Q: The target is adenylosuccinate synthetase from Clostridia, possibly a single domain of it.

Target sequence: MMQGATEIALTKLDVLSFLDRIPVCVKYDVNGTLTTDFPTGEELDIAKPVYEYLPGWKCDISGCRSFDELPEAAKDYIRYIAKATDSNIKYVSVGAGRDEYLTID

Starting minibinder: SRRRIVDVEAFKVGKNYSVDVEILDDDVLRLAFEIKERLKGLAKGLKKVIIIPYGDKSHLVQFLLDDVDEEALEREVELLRRQ

In silico complex, binder last:
């Protein structure tokens, strides 16, 4: 049981829907040192985002209303973000409309 | 006249908020830092910043916030939308 895990929303998947690959930055290279902390102060001048590249799903997902309806690449993206943030993804927005979202149980 | 912030959405899950910002700027780290500092003061904690480039100078930046002051956040989101 994942007690204490943060529940979050993941939005704007529709913005990413036609990329060949999805570059995701959750880490930074600060003068040769890899950190998950967002750079601050003088680090902002030298920090380089480190990207993990995930496969894109390359299709319109705005009609999907359940996790199972999503392309496998979109599911993998959601799983990656959940793990990278130590969070449970509860809601996923798949379109610009306020009703274009799905719930993950 | 110059727009650096294209769109802002905030989505509540329990006590947490995801604030997602579309940024059009070559210097995404500095702008994301500025936004992070404005949001950090409205919450008990900021868990994570996620950056996803998706086009020429276009970035999706997500800020994950714990236990926010909802009224203050709504005002801040509106201010960000006007930049």
């Amino acid at each position: 049981m994942m007690q204490g895990a943060t529940e979050i929303a993941l939005t704007k998947l529709d913005v990413l829907s036609f990329l060949d690959r999805i570059p995701v930055c959750v880490k930074y290279d600060v003068n040769g040192t890899l950190t998950t902390d967002f750079p601050t102060g003088e680090e902002l001048d030298i920090a380089k985002p480190v990207y993990e590249y995930l496969p894109g799903w390359k299709c319109d997902i705005s009609g999907c209303r359940s996790f199972d309806e999503l392309p496998e690449a979109a599911k993998d993206y959601i799983r990656y973000i959940a793990k990278a943030t130590d969070s449970n993804i509860k809601y996923v927005s798949v379109g610009a409309g306020r009703d274009e979202y799905l719930t993950i149980d | 006249s110059r727009r650096r912030i294209v769109d802002v959405e905030a989505f509540k899950v329990g006590k947490n908020y995801s604030v997602d910002v579309e940024i059009l700027d070559d210097d995404v780290l500095r702008l994301a830092f500025e936004i992070k500092e404005r949001l950090k003061g409205l919450a008990k904690g900021l868990k994570k910043v996620i950056i996803i480039p998706y086009g020429d100078k276009s970035h999706l930046v997500q800020f994950l916030l714990d236990d926010v002051d909802e009224e203050a956040l709504e005002r801040e989101v509106e201010l960000l939308r006007r930049q």

A: All structures and effects here are computed, so each verdict rests on a predicted interface rather than an experiment.

Q: The first step makes the binder replacements F11->L, N16->L, F33->K and L60->I. On the target, F11 touches A9, T11 and Y91, N16 hydrogen-bonds to the E7 backbone, F33 meets F38, T40 and L44, and L60 meets K12. What happens?

A: The modelled interface deteriorates sharply against the starting design, which remains the reference. Contacts with target Y91 and T40 vanish, as does the E7 bond, which leucine's side chain cannot make. Any of these losses could matter.

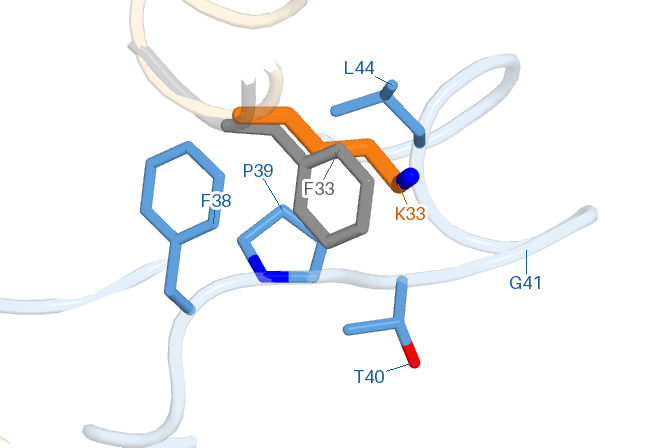
F33->K beside target F38, T40 and L44, with the old side chain gray, the new one orange and target residues blue. Dashes in these pictures mark polar contacts in a single prediction; only those that persist from model to model count as bonds in the text.

Q: What about N16->Q, L29->F, A32->S and L60->I? Helix residue L29 lies against target Y28, F38, A47 and P49, and A32 also touches F38.

A: This scores far below the reference. Binder Q16 loses the E7 bond and F29 loses target F38, suggesting that neither larger side chain fits as the original does.

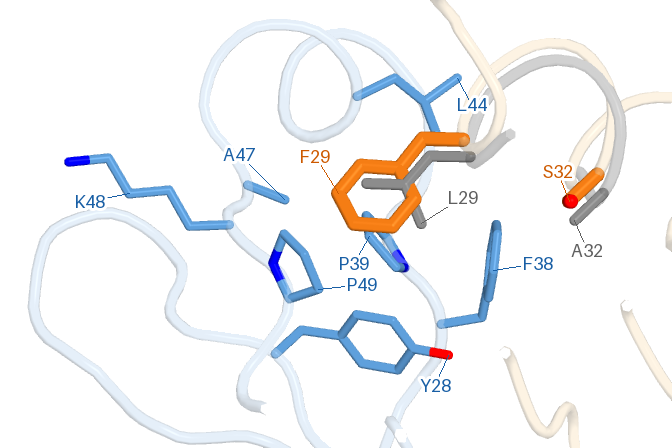
L29->F and A32->S near target Y28, F38 and P49.

Q: And R30->K with F33->Y, where R30 forms a salt bridge with target D45?

A: The pair is predicted to be neutral and is not kept. Lysine preserves the bridge and tyrosine covers the same patch, as might be expected from such similar chemistry.

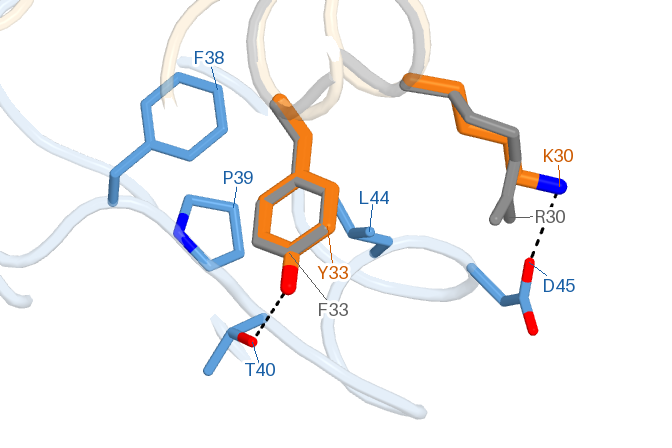
F33->Y and R30->K with target F38, T40, L44 and D45.

Q: Next come S18->R and K48->I. S18 hydrogen-bonds to the target's A9 backbone, while K48 bonds to its V26 backbone and touches T85.

A: They are predicted to diminish binding greatly. I48 makes no lasting contact. R18 keeps the bond, but binder F11 and V13 lose contacts, so its bulk may disturb the neighboring strand.

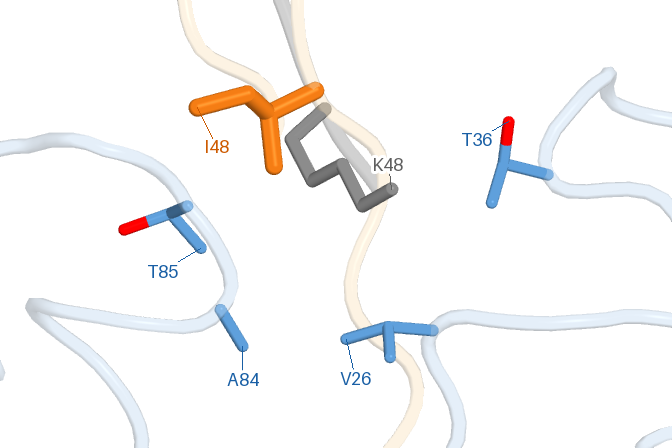
K48->I near target V26 and T85.

Q: How do D7->Q and I51->W fare? D7 has a salt bridge with target K12, and I51 pairs backbone to backbone with target C25.

A: They score below the reference. The bridge goes, while W51 keeps the pairing and reaches target Y28 and P49. Binder L29 loses P49, so the tryptophan may be displacing existing packing.

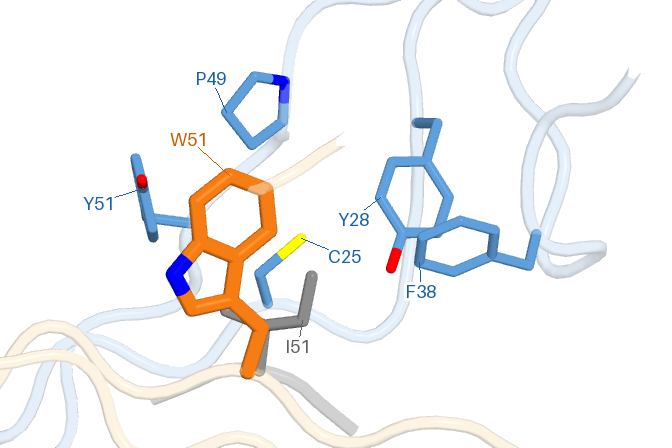
I51->W beside target C25, Y28 and P49.

Q: Consider F33->K, K36->R, I50->K and L60->N. K36 touches target F38, and I50 rests against target V26, I81 and T85.

A: The set is predicted to be strongly deleterious. Of their former target partners, K33 retains only L44 and K50 only T85, while N60 leaves K12. Putting charges on these largely hydrophobic patches is a plausible cause.

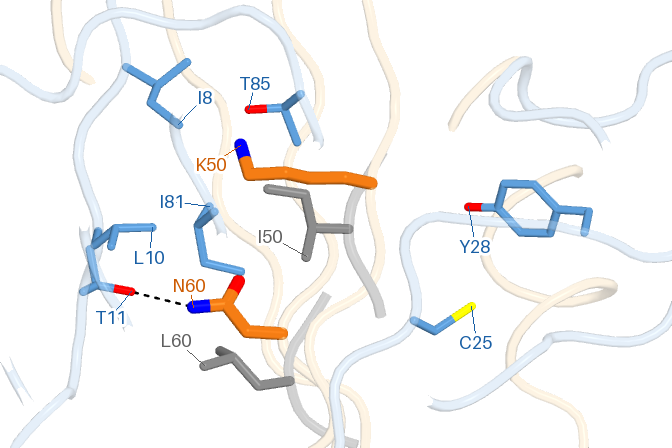
I50->K and L60->N with target T11, I81 and T85.

Q: What of F33->H, K48->A, Y54->L and H59->Y? Y54 touches target V15 and L19, whereas H59 has no stable partner.

A: The modelled interface improves, and this design becomes the reference with all four replacements. H33 keeps phenylalanine's partners, A48 keeps target T85, L54 keeps V15, and Y59 grazes Y51. Binder K47 gains a bond to the target's D86 backbone, perhaps helped by its smaller neighbor, though no replacement can be credited alone. The V26 bond appears dispensable.

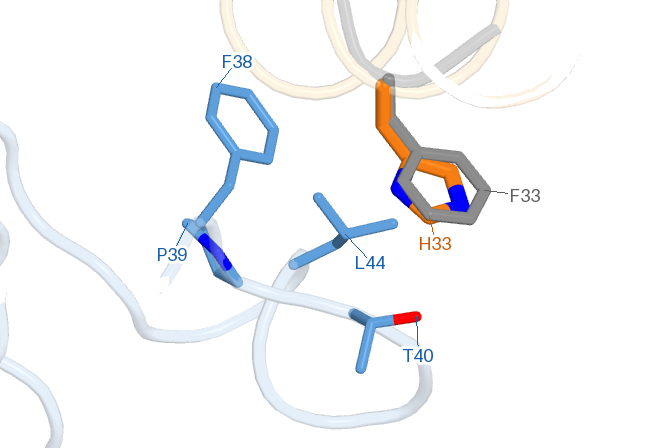
F33->H against target F38, T40 and L44.

Q: From there, what do N16->F and H33->Y do? N16 still bonds to the target's E7 backbone, and H33 covers its F38, T40 and L44.

A: They are predicted to diminish binding. Y33 adds a hydrogen bond to target T40, while F16 trades its bond for packing against E7, I8 and Y91. Since tyrosine was tolerated earlier, position 16 is the likelier cause.

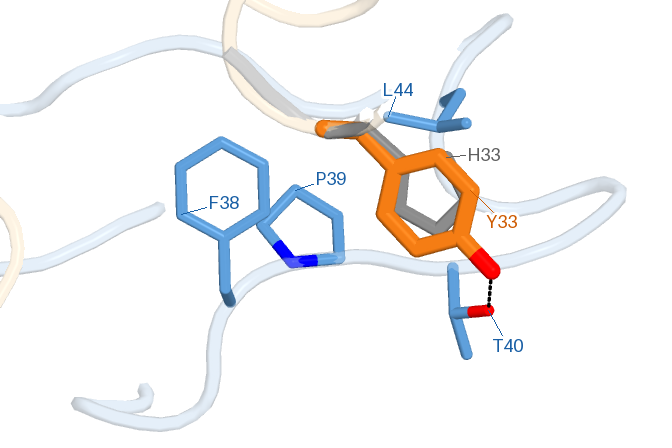
H33->Y beside target F38, T40 and L44.

Q: And K47->Y with I52->L? K47 has a salt bridge and a hydrogen bond with target D86, and I52 sits among target L16, I22, P23, V24 and Y77.

A: The result scores below the reference. Y47 turns to target T6 and I8, and L52 keeps only L16 and V24. Both the lost charge pair and the poorer hydrophobic fit may contribute.

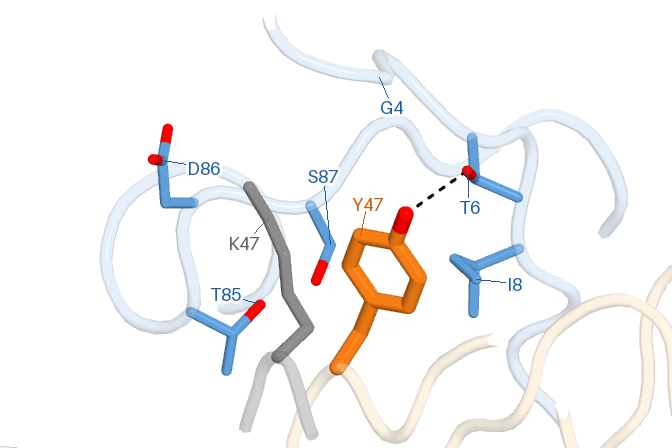
K47->Y near target T6, I8 and D86.

Q: The next step combines D7->G, E22->F, R30->S and L64->F. D7 and R30 bridge to target K12 and D45, E22 only brushes K12, and L64 touches target I8 and T85.

A: It is predicted to be neutral, so the reference stands. Both bridges disappear, but F22 meets target K12 and V15, F64 keeps leucine's partners, and binder D20 now bridges to K12. The original bridges seem expendable, or their loss is offset.

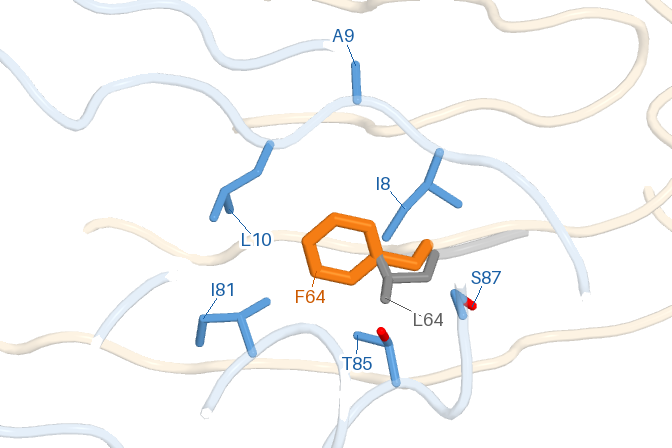
L64->F beside target I8 and T85.

Q: What about D7->L and S18->Q, at the residues that pair with target K12 and the A9 backbone?

A: The modelled interface deteriorates severely. L7 loses the bridge, but that loss was tolerated with glycine. Q18 keeps its bond, yet binder F11 and V13 shed contacts, as with arginine, which suggests position 18 has little room.

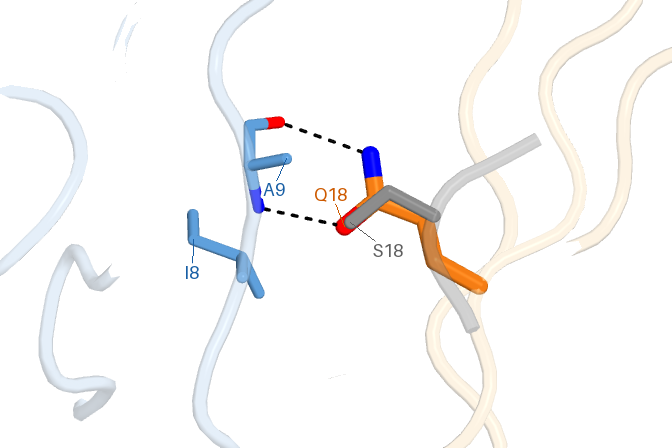
S18->Q next to target I8 and A9.

Q: Now F11->I, L29->D, L60->W and L64->F. The old residues' target partners include Y91, F38, K12 and I8, respectively.

A: These are predicted to be deleterious. W60 and F64 add contacts, but I11 misses target Y91, and D29 exchanges its packing for a hydrogen bond to Y28. A carboxylate probably suits that hydrophobic site poorly.

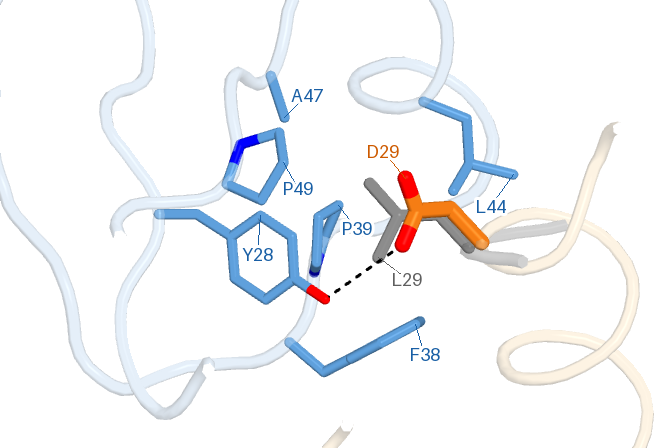
L29->D among target Y28, F38, A47 and P49.

Q: How about F11->Y, L29->P, A32->R and L54->E? F11 lies over target A9, T11 and Y91, L29 and A32 share F38, and L54 touches V15.

A: They score far below the reference. R32 gains target Y28, but Y11 keeps only T11, and P29 and E54 hardly reach the target. Proline may also distort the helix, as binder H33 loses F38 and T40.

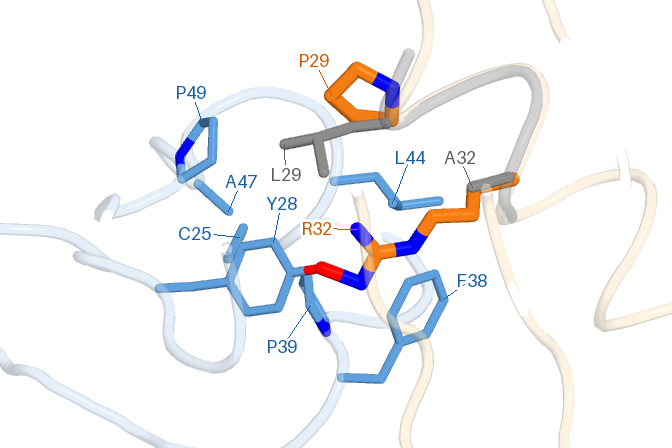
L29->P and A32->R near target Y28, F38 and L44.

Q: And E9->N, R30->K, I52->F and L60->Q? E9 and L60 touch target K12, R30 pairs with D45, and I52 occupies the site around V24.

A: They are predicted to diminish binding substantially. K30 and Q60 keep their partners, N9 drifts from K12, and F52 loses target I22 and P23. Isoleucine's branched shape may fit best, though these losses do not clearly explain so large a drop.

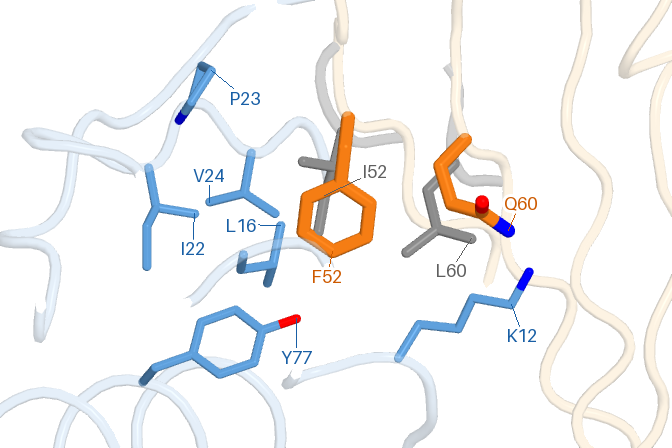
I52->F and L60->Q with target K12, I22, P23 and V24.

Q: What follows from E22->G and L60->V, which respectively graze and contact target K12?

A: The pair scores level with the reference and is not kept. G22 touches nothing steadily and V60 only skims K12, so these contacts probably contribute little.

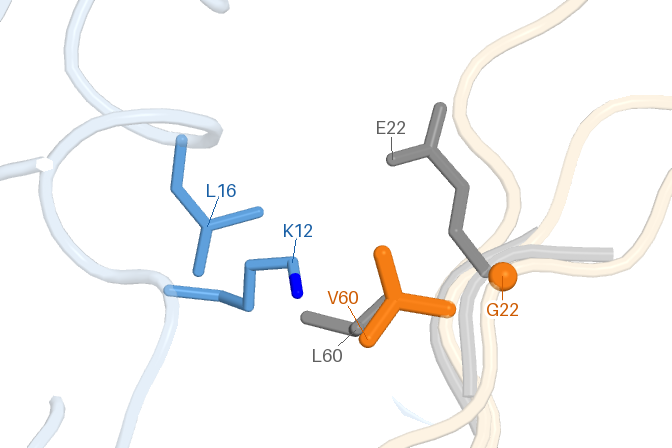
L60->V and E22->G near target K12 and L16.

Q: And D20->S with I50->V? D20 hydrogen-bonds to target T11 and touches K12, while I50 meets target V26, I81 and T85.

A: They are predicted to boost binding, and both enter the reference. S20 keeps aspartate's contacts, V50 keeps only V26, and binder E22 regains a salt bridge to target K12. Smaller side chains may let the strands settle, but the contacts do not single out a cause.

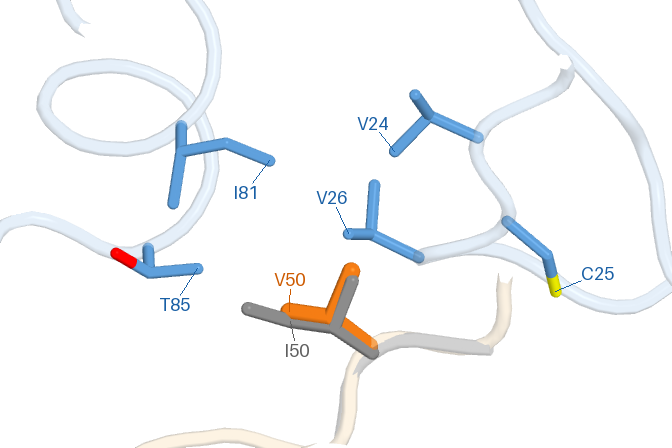
I50->V with target V26, I81 and T85.

Q: Which design is best overall?

A: That one, carrying D20->S, F33->H, K48->A, I50->V, Y54->L and H59->Y. Its interface is confidently predicted and scores above the start.

Final sequence: SRRRIVDVEAFKVGKNYSVSVEILDDDVLRLAHEIKERLKGLAKGLKAVVIIPLGDKSYLVQFLLDDVDEEALEREVELLRRQ

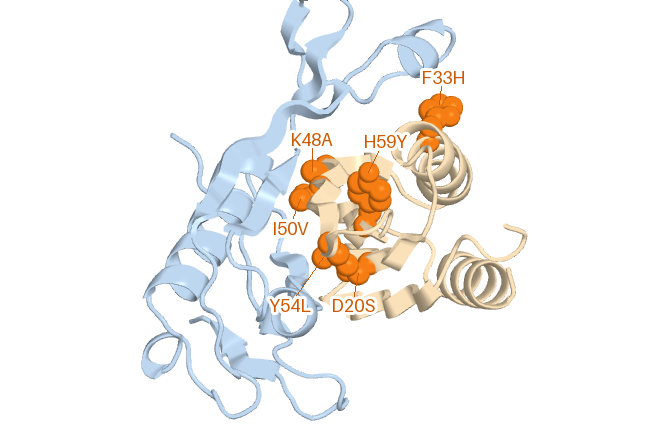
The whole final complex, with the target pale blue, the binder pale orange and side chains that differ from the start as orange spheres.

Q: What does this target want from a binder?

A: Most replacements came in groups, so individual preferences are inferences. Along target E7 to K12 and nearby Y91, the predictions favor binder F11 and V13 for packing, N16 for its bond to the backbone, and small polar serines at 18 and 20. Around target F38, they favor binder L29 and a ring at 33, with histidine in the best design.

Beside the binder's I51, which pairs with target C25, they favor a small residue at 48, a compact hydrophobic one at 50, isoleucine at 52, and K47 facing target D86. Binder positions 7, 22 and 30 look more forgiving. The predictions disfavor long side chains at 18, lysine at 33 or 50, aspartate or proline at 29, and added bulk at 16, 51 or 52.